# Substitutions in an antibody Fv against a bacterial ATP-binding protein

The target is a bacterial ATP-binding protein: MTEALEKEAEDNDLKMGIANNIFTIFIELSQNMMNYSKSKNIQNKASAKSGLIIVGKDAFNNYYIHSQNIISLEDKVKLEKKLETIMTLDKEGIKKKYRELRREGREKHSLGAGIGFYEIAKRCDKFNYEFELINKKRFYFTFKTFINTN

The starting Fv, numbered sequentially along each chain: VH: QVQLLESGGKLVKPGGSLRLSCAASGFTSSSYLDIWIRQAPGKGLEWISYINASGSNKIYADSLMGRFTISRDNAKNSLYLQMNSLRTEDTAVYYCARFIQDFDSSSGELIVEMHWGQGTLVTVSS VL: DIVMTQSPLSLPVTPGEPASISCRSSQSLQESSSLSFLEWYLQKPGQSPQLLIYLASFRASGVPDRFSGSGSGTDFTLKISRVEAEDAGVYYCMQYFQDPPTFGGGTKVEIK

Folding the sequences together gives this model.
Amino acid sequence: MTEALEKEAEDNDLKMGIANNIFTIFIELSQNMMNYSKSKNIQNKASAKSGLIIVGKDAFNNYYIHSQNIISLEDKVKLEKKLETIMTLDKEGIKKKYRELRREGREKHSLGAGIGFYEIAKRCDKFNYEFELINKKRFYFTFKTFINTN
Amino acid sequence: QVQLLESGGKLVKPGGSLRLSCAASGFTSSSYLDIWIRQAPGKGLEWISYINASGSNKIYADSLMGRFTISRDNAKNSLYLQMNSLRTEDTAVYYCARFIQDFDSSSGELIVEMHWGQGTLVTVSS
Amino acid sequence: DIVMTQSPLSLPVTPGEPASISCRSSQSLQESSSLSFLEWYLQKPGQSPQLLIYLASFRASGVPDRFSGSGSGTDFTLKISRVEAEDAGVYYCMQYFQDPPTFGGGTKVEIK
Repeated sequence: MTEALEKEAEDNDLKMGIANNIFTIFIELSQNMMNYSKSKNIQNKASAKSGLIIVGKDAFNNYYIHSQNIISLEDKVKLEKKLETIMTLDKEGIKKKYRELRREGREKHSLGAGIGFYEIAKRCDKFNYEFELINKKRFYFTFKTFINTN
Repeated sequence: QVQLLESGGKLVKPGGSLRLSCAASGFTSSSYLDIWIRQAPGKGLEWISYINASGSNKIYADSLMGRFTISRDNAKNSLYLQMNSLRTEDTAVYYCARFIQDFDSSSGELIVEMHWGQGTLVTVSS
Repeated sequence: DIVMTQSPLSLPVTPGEPASISCRSSQSLQESSSLSFLEWYLQKPGQSPQLLIYLASFRASGVPDRFSGSGSGTDFTLKISRVEAEDAGVYYCMQYFQDPPTFGGGTKVEIK
């Protein structure tokens, strides 16, 4: 009885850990998409907000969560600055910065802007991003995350 | 050195077709748009079309919609303009151009460049 | 399409003197941000055009600091603080706020 319950709790904890990471990354990517979308900054009401989030599993049972949306030039510059900073950090640096930002948010009784990419970075094994020019003022922004289950 | 080199301009009769080519060399940035712009003799510049690096977005001047098609071949670093149903008012020097926008991470600033070919003359006449 | 109107059509200038070229758009080129989506180009005699200014006020790479752009909304100005002989040619403004991009009619700068 006790041994079976402990094994079930371990199995549930493992699944919950991975599931929590996927869910949290999905939520953070969705919030980033809403914050940086062209439709949020556009005055033309005929332009509908659009973006795509894909969650899947590869042939090796590793998970991926990818997002793509259209962003403005101003948002591209802001995103590049934030993402360049994160890309200079190793895993421990990401965790340290995340703790600093979270502490700062608790002191102000709010989570600070920008913590979302650190949340994603600390919960995945790899991530990558791309910007592609659509025209001189609009870009596809693609963010790709990878979770190794092995 | 970066270079854009147009070719294919010649004399064609009204109603004819012509394909212009633009060979790109020496470019290192992957963050760019390719553009066709024309200039009729003694007139100003007229924007024709652009295509992004992946080919996923193409835009045309409204007056030319349906007659001209922009395309690219990334394996050959080449840009094309297929022109059909040519009219005398299509007579112009046709330029290819590459607009580059990069981000300099050390300064946090945009780096913007615009490179032009020498142009190729298309004459549409009886 | 957005109509771009330039003035003057022709501008004779004595070397060493300032020059100013106006460009007006049929609608605002500014989004909710402070950025205005306007470029200035120079075409010297017998040459391909070259980019001078982007986003209304930023100099493109390699452009001398005697060139400056200003303006917002619908009214834009290109200034040359001290005109040199090599500045002769036709100057064009171009909007890229809305597809399709459109050029102004040009301003011919002639050196005395």

All structures and binding outcomes here are computed predictions, not measurements.

## Trial 1: heavy-chain F99K + light-chain S33A

Q: In the starting design, our template, heavy-chain Phe99 rests against target Lys136, and light-chain Ser33 grazes target Glu74. What happens with lysine and alanine in their places?

A: Predicted binding is much weaker, so the template stays. The variant has no reliable placement on the target. Repulsion between the new lysine and target Lys136 is a plausible cause, though neither substitution is tested alone.

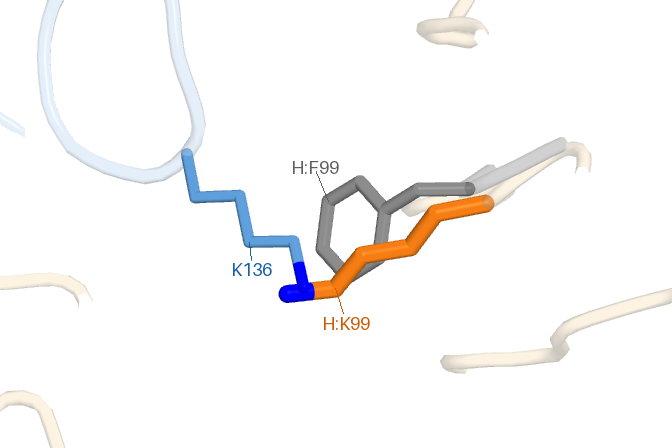
Heavy-chain F99K overlaid on the template's pose near target Lys136, with the old side chain gray, the new one orange and the target blue. Throughout, dashed lines are the polar contacts of just the one model drawn; some don't hold up in repeat predictions, and the text doesn't count them.

## Trial 2: heavy-chain S31F + I35W + light-chain F37Q

Q: Heavy-chain Ser31 and Ile35 lightly touch target Leu133 and Lys136, respectively, while light-chain Phe37 lies against target Lys137. How does adding two rings and removing another fare?

A: The combination is predicted to be very damaging and is dropped. No dependable complex emerges. The added bulk may crowd the interface, and glutamine may cover target Lys137 less well.

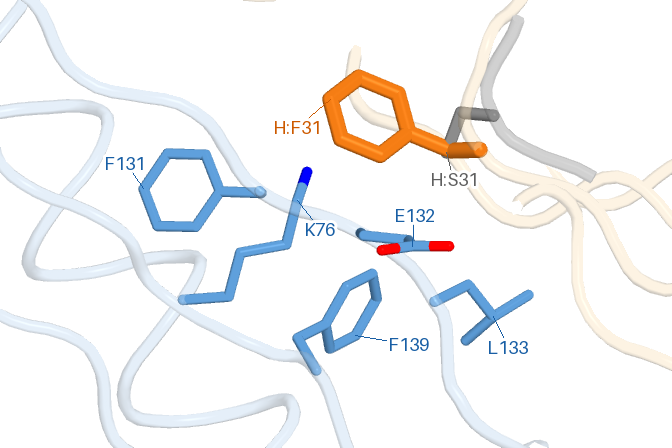
Heavy-chain S31F with target Lys76, Phe131, Glu132, Leu133 and Phe139.

## Trial 3: heavy-chain M114E + light-chain P101Y

Q: Neither heavy-chain Met114 in CDR-H3 nor light-chain Pro101 in CDR-L3 steadily contacts the target. Does replacing them matter?

A: Computed binding goes up, and this variant becomes the template. Glu114 forms a salt bridge with target Lys136, while Tyr101 packs against that lysine and hydrogen-bonds to its backbone. Heavy-chain Leu33 loses contact with target Leu133 and Lys136. Enclosing the lysine with an opposite charge and a ring probably outweighs that loss, but the two contributions cannot be separated.

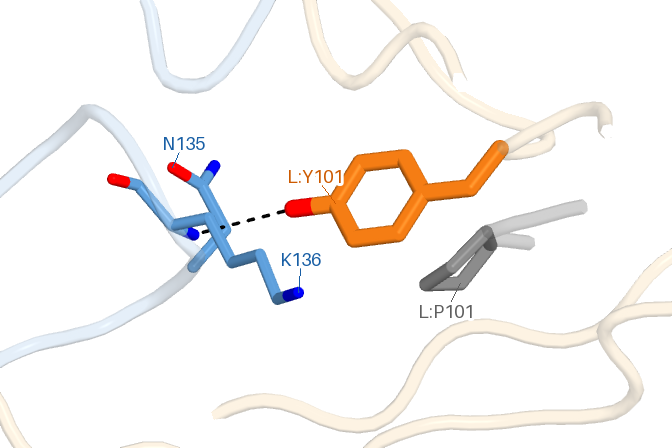
Light-chain P101Y with target Asn135 and Lys136.

## Trial 4: heavy-chain Q101M + light-chain E39Y

Q: Heavy-chain Gln101 sits against target Phe139, and light-chain Glu39 makes a salt bridge with target Lys136. What do less polar side chains do here?

A: They are predicted to be harmful, and the template is kept. The antibody docks differently, with Met101 against target Leu14, Ala19, Ile22, Phe23 and Tyr63, and Tyr39 just reaching that Phe23. Removing a charge partner of target Lys136 may loosen the original arrangement.

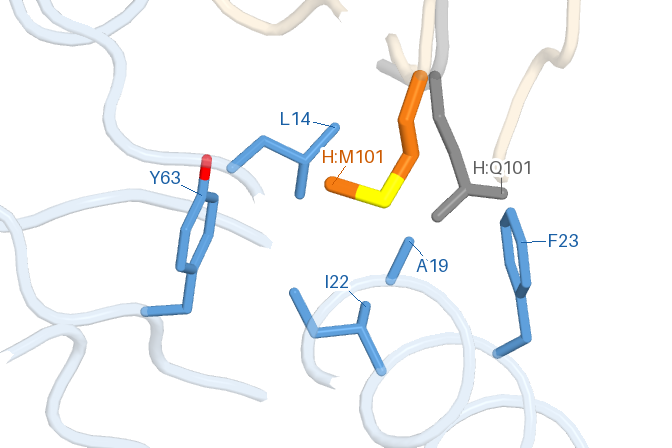
Heavy-chain Q101M, with the template overlaid on the variant, beside target Leu14, Ala19, Ile22, Phe23 and Tyr63.

## Trial 5: heavy-chain F103L + E114I + light-chain Y101S

Q: Heavy-chain Phe103 lies along target helix residues Glu80, Lys81 and Glu84. Heavy-chain Glu114 and light-chain Tyr101 hold target Lys136. What follows from replacing all three?

A: Computed binding goes down, leaving the template in place. Leu103 reaches only target Glu80, and Ile114 and Ser101 make no lasting contact. Light-chain Tyr41 also loses its hydrogen bond to target Lys136. Poorer coverage of both the lysine and the helix is the likely cost.

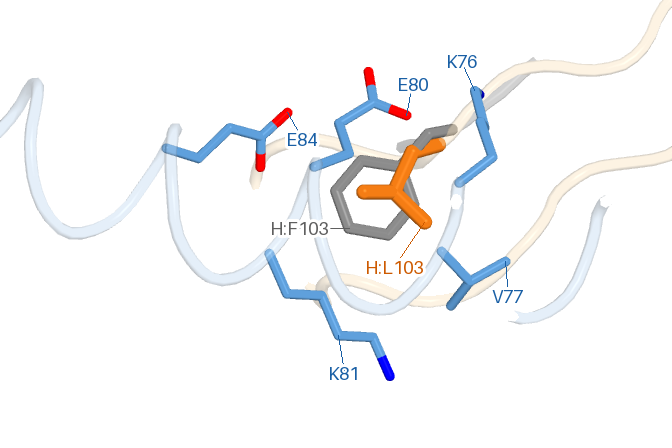
Heavy-chain F103L with target Glu80, Lys81 and Glu84.

## Trial 6: heavy-chain L33F + light-chain Y101F

Q: Heavy-chain Leu33 contacts target Asn135, and light-chain Tyr101 hydrogen-bonds to the backbone of target Lys136. How does phenylalanine serve at both positions?

A: Predicted binding is far weaker, and neither substitution is kept. The modelled pose is too uncertain to read. Phe101 lacks the hydrogen-bonding hydroxyl, but crowding of the target loop by Phe33 could matter more.

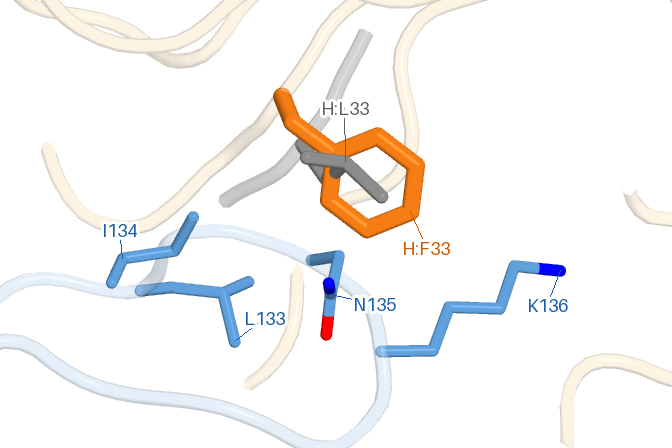
Heavy-chain L33F with target Leu133, Ile134, Asn135 and Lys136.

## Trial 7: heavy-chain F99W + F103E + light-chain E31Q

Q: Heavy-chain Phe99 touches target Leu133 and Lys136, heavy-chain Phe103 covers the helix, and light-chain Glu31 pairs with target Lys137 and Arg138. What comes of a larger ring and redistributed charge?

A: The set is predicted to be damaging and is discarded. Trp99 keeps the same partners, but Glu103 puts negative charge beside target Glu80. Gln31 trades salt bridges for hydrogen bonds to target Asn41 and Arg138, and some hydrogen bonding to target Glu132 and Lys136 disappears. Poorer charge matching may contribute.

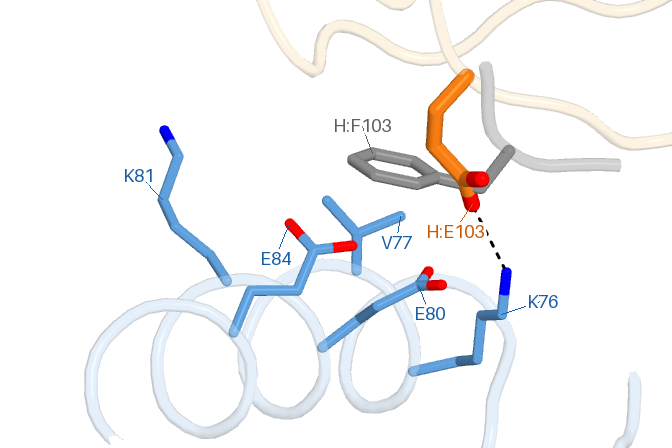
Heavy-chain F103E with target Glu80, Lys81 and Glu84.

## Trial 8: heavy-chain S56D + G108H

Q: Heavy-chain Ser56 skims target Glu132 and Tyr140, and heavy-chain Gly108 scarcely meets target Lys81. What do aspartate and histidine bring?

A: They are predicted to be harmless but no advance, so the template stands. His108 settles against target Lys81, while Asp56 sits near the like-charged target Glu132. These effects may cancel, or both may be minor.

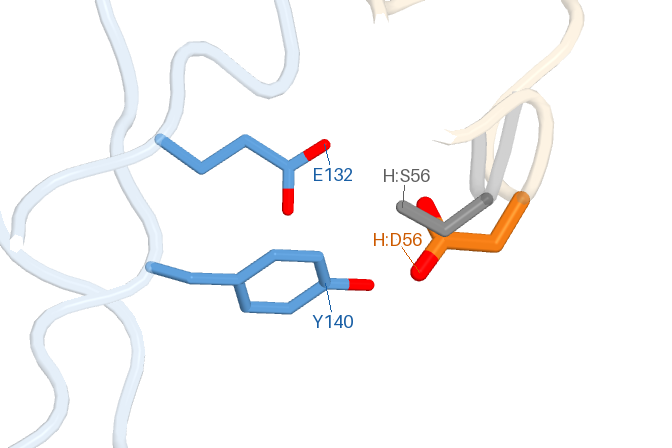
Heavy-chain S56D with target Glu132 and Tyr140.

## Trial 9: light-chain S33T + L35Y + D99K

Q: In this template, light-chain Ser33 hydrogen-bonds to target Glu74, while light-chain Leu35 and Asp99 brush target Leu73 and Gln43, respectively. How do larger residues fare?

A: Predicted binding is weaker, and the template is unchanged. Tyr35 covers target Leu73 and Glu74, Thr33 touches that glutamate without the hydrogen bond, and Lys99 finds no steady partner. Hydrogen bonds to target Glu132, Ile134 and Lys136 are lost elsewhere, perhaps outweighing the added packing.

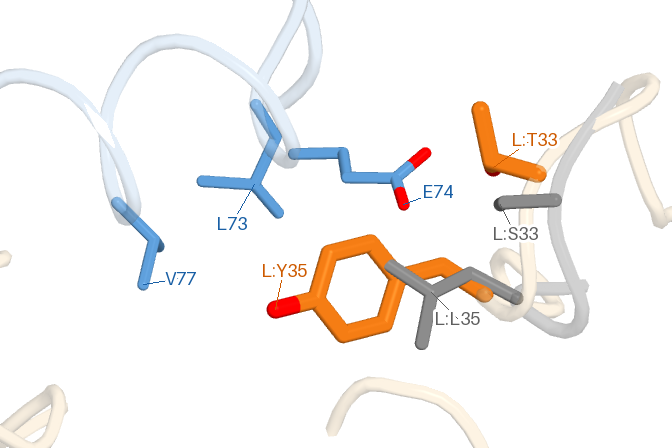
Light-chain S33T + L35Y with target Leu73, Glu74 and Val77.

## Trial 10: heavy-chain F99Y + G108L + light-chain Y101D

Q: Heavy-chain Phe99 and light-chain Tyr101 both contact target Lys136, and heavy-chain Gly108 grazes target Lys81. What happens with tyrosine at the first, aspartate at the second and leucine at the third?

A: Computed binding stays about level, and the template remains. Tyr99 still packs against target Lys136, Leu108 only skims the helix, and Asp101 makes no steady contact. A new backbone hydrogen bond from light-chain Tyr96 to target Lys137 may compensate. Light-chain Tyr101 thus appears dispensable in this setting.

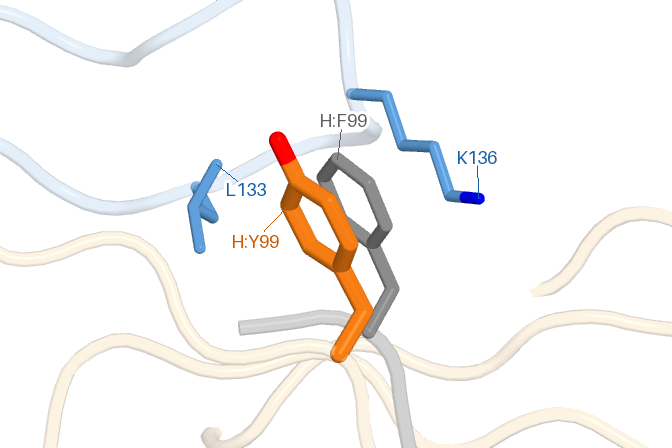
Heavy-chain F99Y with target Leu133 and Lys136.

## Trial 11: heavy-chain F99D + Q101L

Q: Heavy-chain Phe99 lies against target Leu133 and Lys136, and heavy-chain Gln101 against target Phe139. What if the first turns acidic and the second hydrophobic?

A: The pair is predicted to be tolerated, without displacing the template. Asp99 forms a salt bridge with target Lys136, and Leu101 takes over the ring's packing. Heavy-chain Glu114 loses its own bridge to that lysine, which suggests that contacts are exchanged with little net gain.

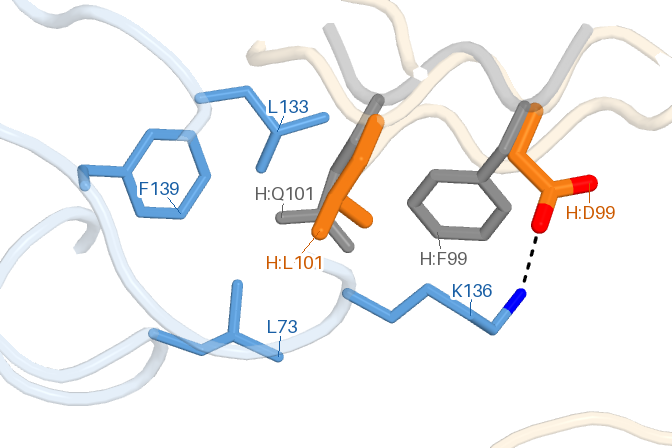
Heavy-chain F99D + Q101L with target Leu73, Leu133, Lys136 and Phe139.

## Trial 12: heavy-chain Y50G + A53N + F103K

Q: Heavy-chain Tyr50 rests on target Asn135, heavy-chain Ala53 just reaches target Glu132, and heavy-chain Phe103 covers the helix. How do glycine, asparagine and lysine compare?

A: Predicted binding is about the same, so the template carries on. Gly50 loses the contact, Asn53 stays marginal, and Lys103 forms a salt bridge with target Glu84. That bridge and renewed packing by heavy-chain Leu33 may offset the missing rings.

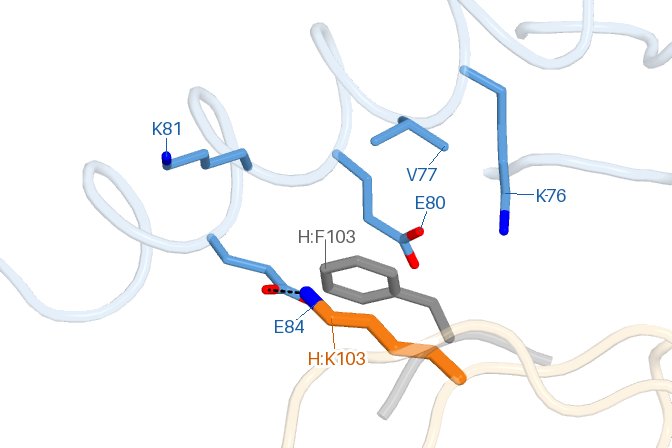
Heavy-chain F103K with target Glu80, Lys81 and Glu84.

## Trial 13: heavy-chain F99L + S105R + light-chain F97H

Q: Heavy-chain Phe99 contacts target Leu133 and Lys136, and heavy-chain Ser105 brushes target Glu84. Light-chain Phe97 leans on target Ile42 and makes a backbone hydrogen bond to target Lys137. What is the net effect of replacing them?

A: Computed binding goes down, and the variant is set aside. Leu99 keeps its partners and Arg105 gains a salt bridge with target Glu84. His97 retains the backbone bond but loses target Ile42, and light-chain Leu55 leaves target Leu73. The lost hydrophobic packing may cost more than the bridge supplies.

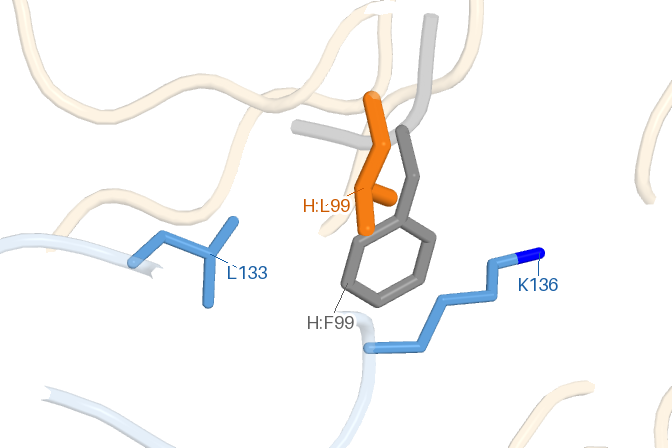
Heavy-chain F99L with target Leu133 and Lys136.

## Trial 14: heavy-chain S105K + L110E + light-chain L35Y

Q: Heavy-chain Ser105 lightly touches target Glu84. Heavy-chain Leu110 packs against target Leu73, which light-chain Leu35 only grazes. What do two charges and a ring do along this helix?

A: They are predicted to be advantageous, and the variant becomes the template. Lys105 forms a salt bridge with target Glu84. Glu110 bridges to target Lys76 and touches target Val77, despite lying near target Glu80. Tyr35 covers target Leu73 and Glu74, and light-chain Ser32 and Ser34 gain hydrogen bonds to that glutamate.

Matching the helix's charges probably helps. However, L35Y and a positive residue at heavy-chain 105 also appear in variants with weaker predicted binding, so the credit belongs to the combination.

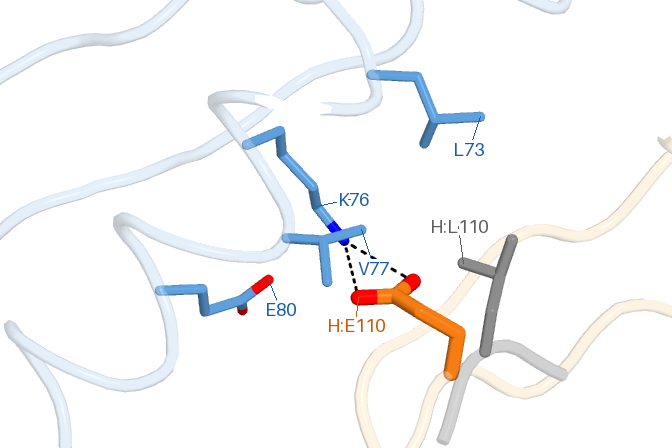
Heavy-chain L110E with target Leu73, Lys76, Val77 and Glu80.

## The resulting design and what the target wants

The best design overall carries heavy-chain S105K + L110E + M114E and light-chain L35Y + P101Y. Its predicted binding is stronger than the starting design's, and its interface is modelled with confidence.

Its sequence is: VH: QVQLLESGGKLVKPGGSLRLSCAASGFTSSSYLDIWIRQAPGKGLEWISYINASGSNKIYADSLMGRFTISRDNAKNSLYLQMNSLRTEDTAVYYCARFIQDFDKSSGEEIVEEHWGQGTLVTVSS VL: DIVMTQSPLSLPVTPGEPASISCRSSQSLQESSSYSFLEWYLQKPGQSPQLLIYLASFRASGVPDRFSGSGSGTDFTLKISRVEAEDAGVYYCMQYFQDPYTFGGGTKVEIK

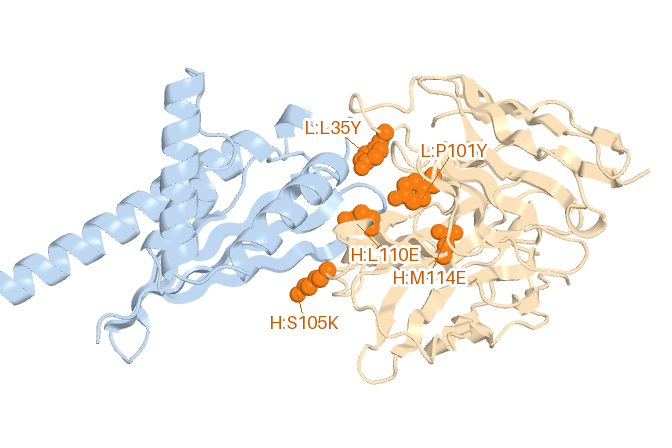
The whole final complex, with the target pale blue, the binder pale orange and side chains that differ from the start as orange spheres.

The predictions favor surrounding target Lys136 with acids and aromatic rings. Heavy-chain Glu114 and light-chain Glu39 supply the charge, while heavy-chain Phe99 and light-chain Tyr41, Tyr96 and Tyr101 provide packing or hydrogen bonds. Heavy-chain 99 also accepts tyrosine or aspartate in the combinations tried. Nearby, heavy-chain Asn52, Ser54 and Asn57 hydrogen-bond to the target strand from Glu132 to Ile134. Light-chain Glu31 pairs with target Arg138, and light-chain Phe37 and Phe97 cover target Lys137 and Ile42.

Along the target helix, the predictions favor phenylalanine or lysine at heavy-chain 103, and the combination of heavy-chain Lys105 and Glu110 with light-chain Tyr35.

They disfavor placing positive charge beside target Lys136, removing its acidic partners without replacement, adding bulky rings to CDR-H1, stripping the light chain's contacting phenylalanines, and putting leucine or glutamate at heavy-chain 103. Because every trial combines substitutions, each of these preferences remains an inference.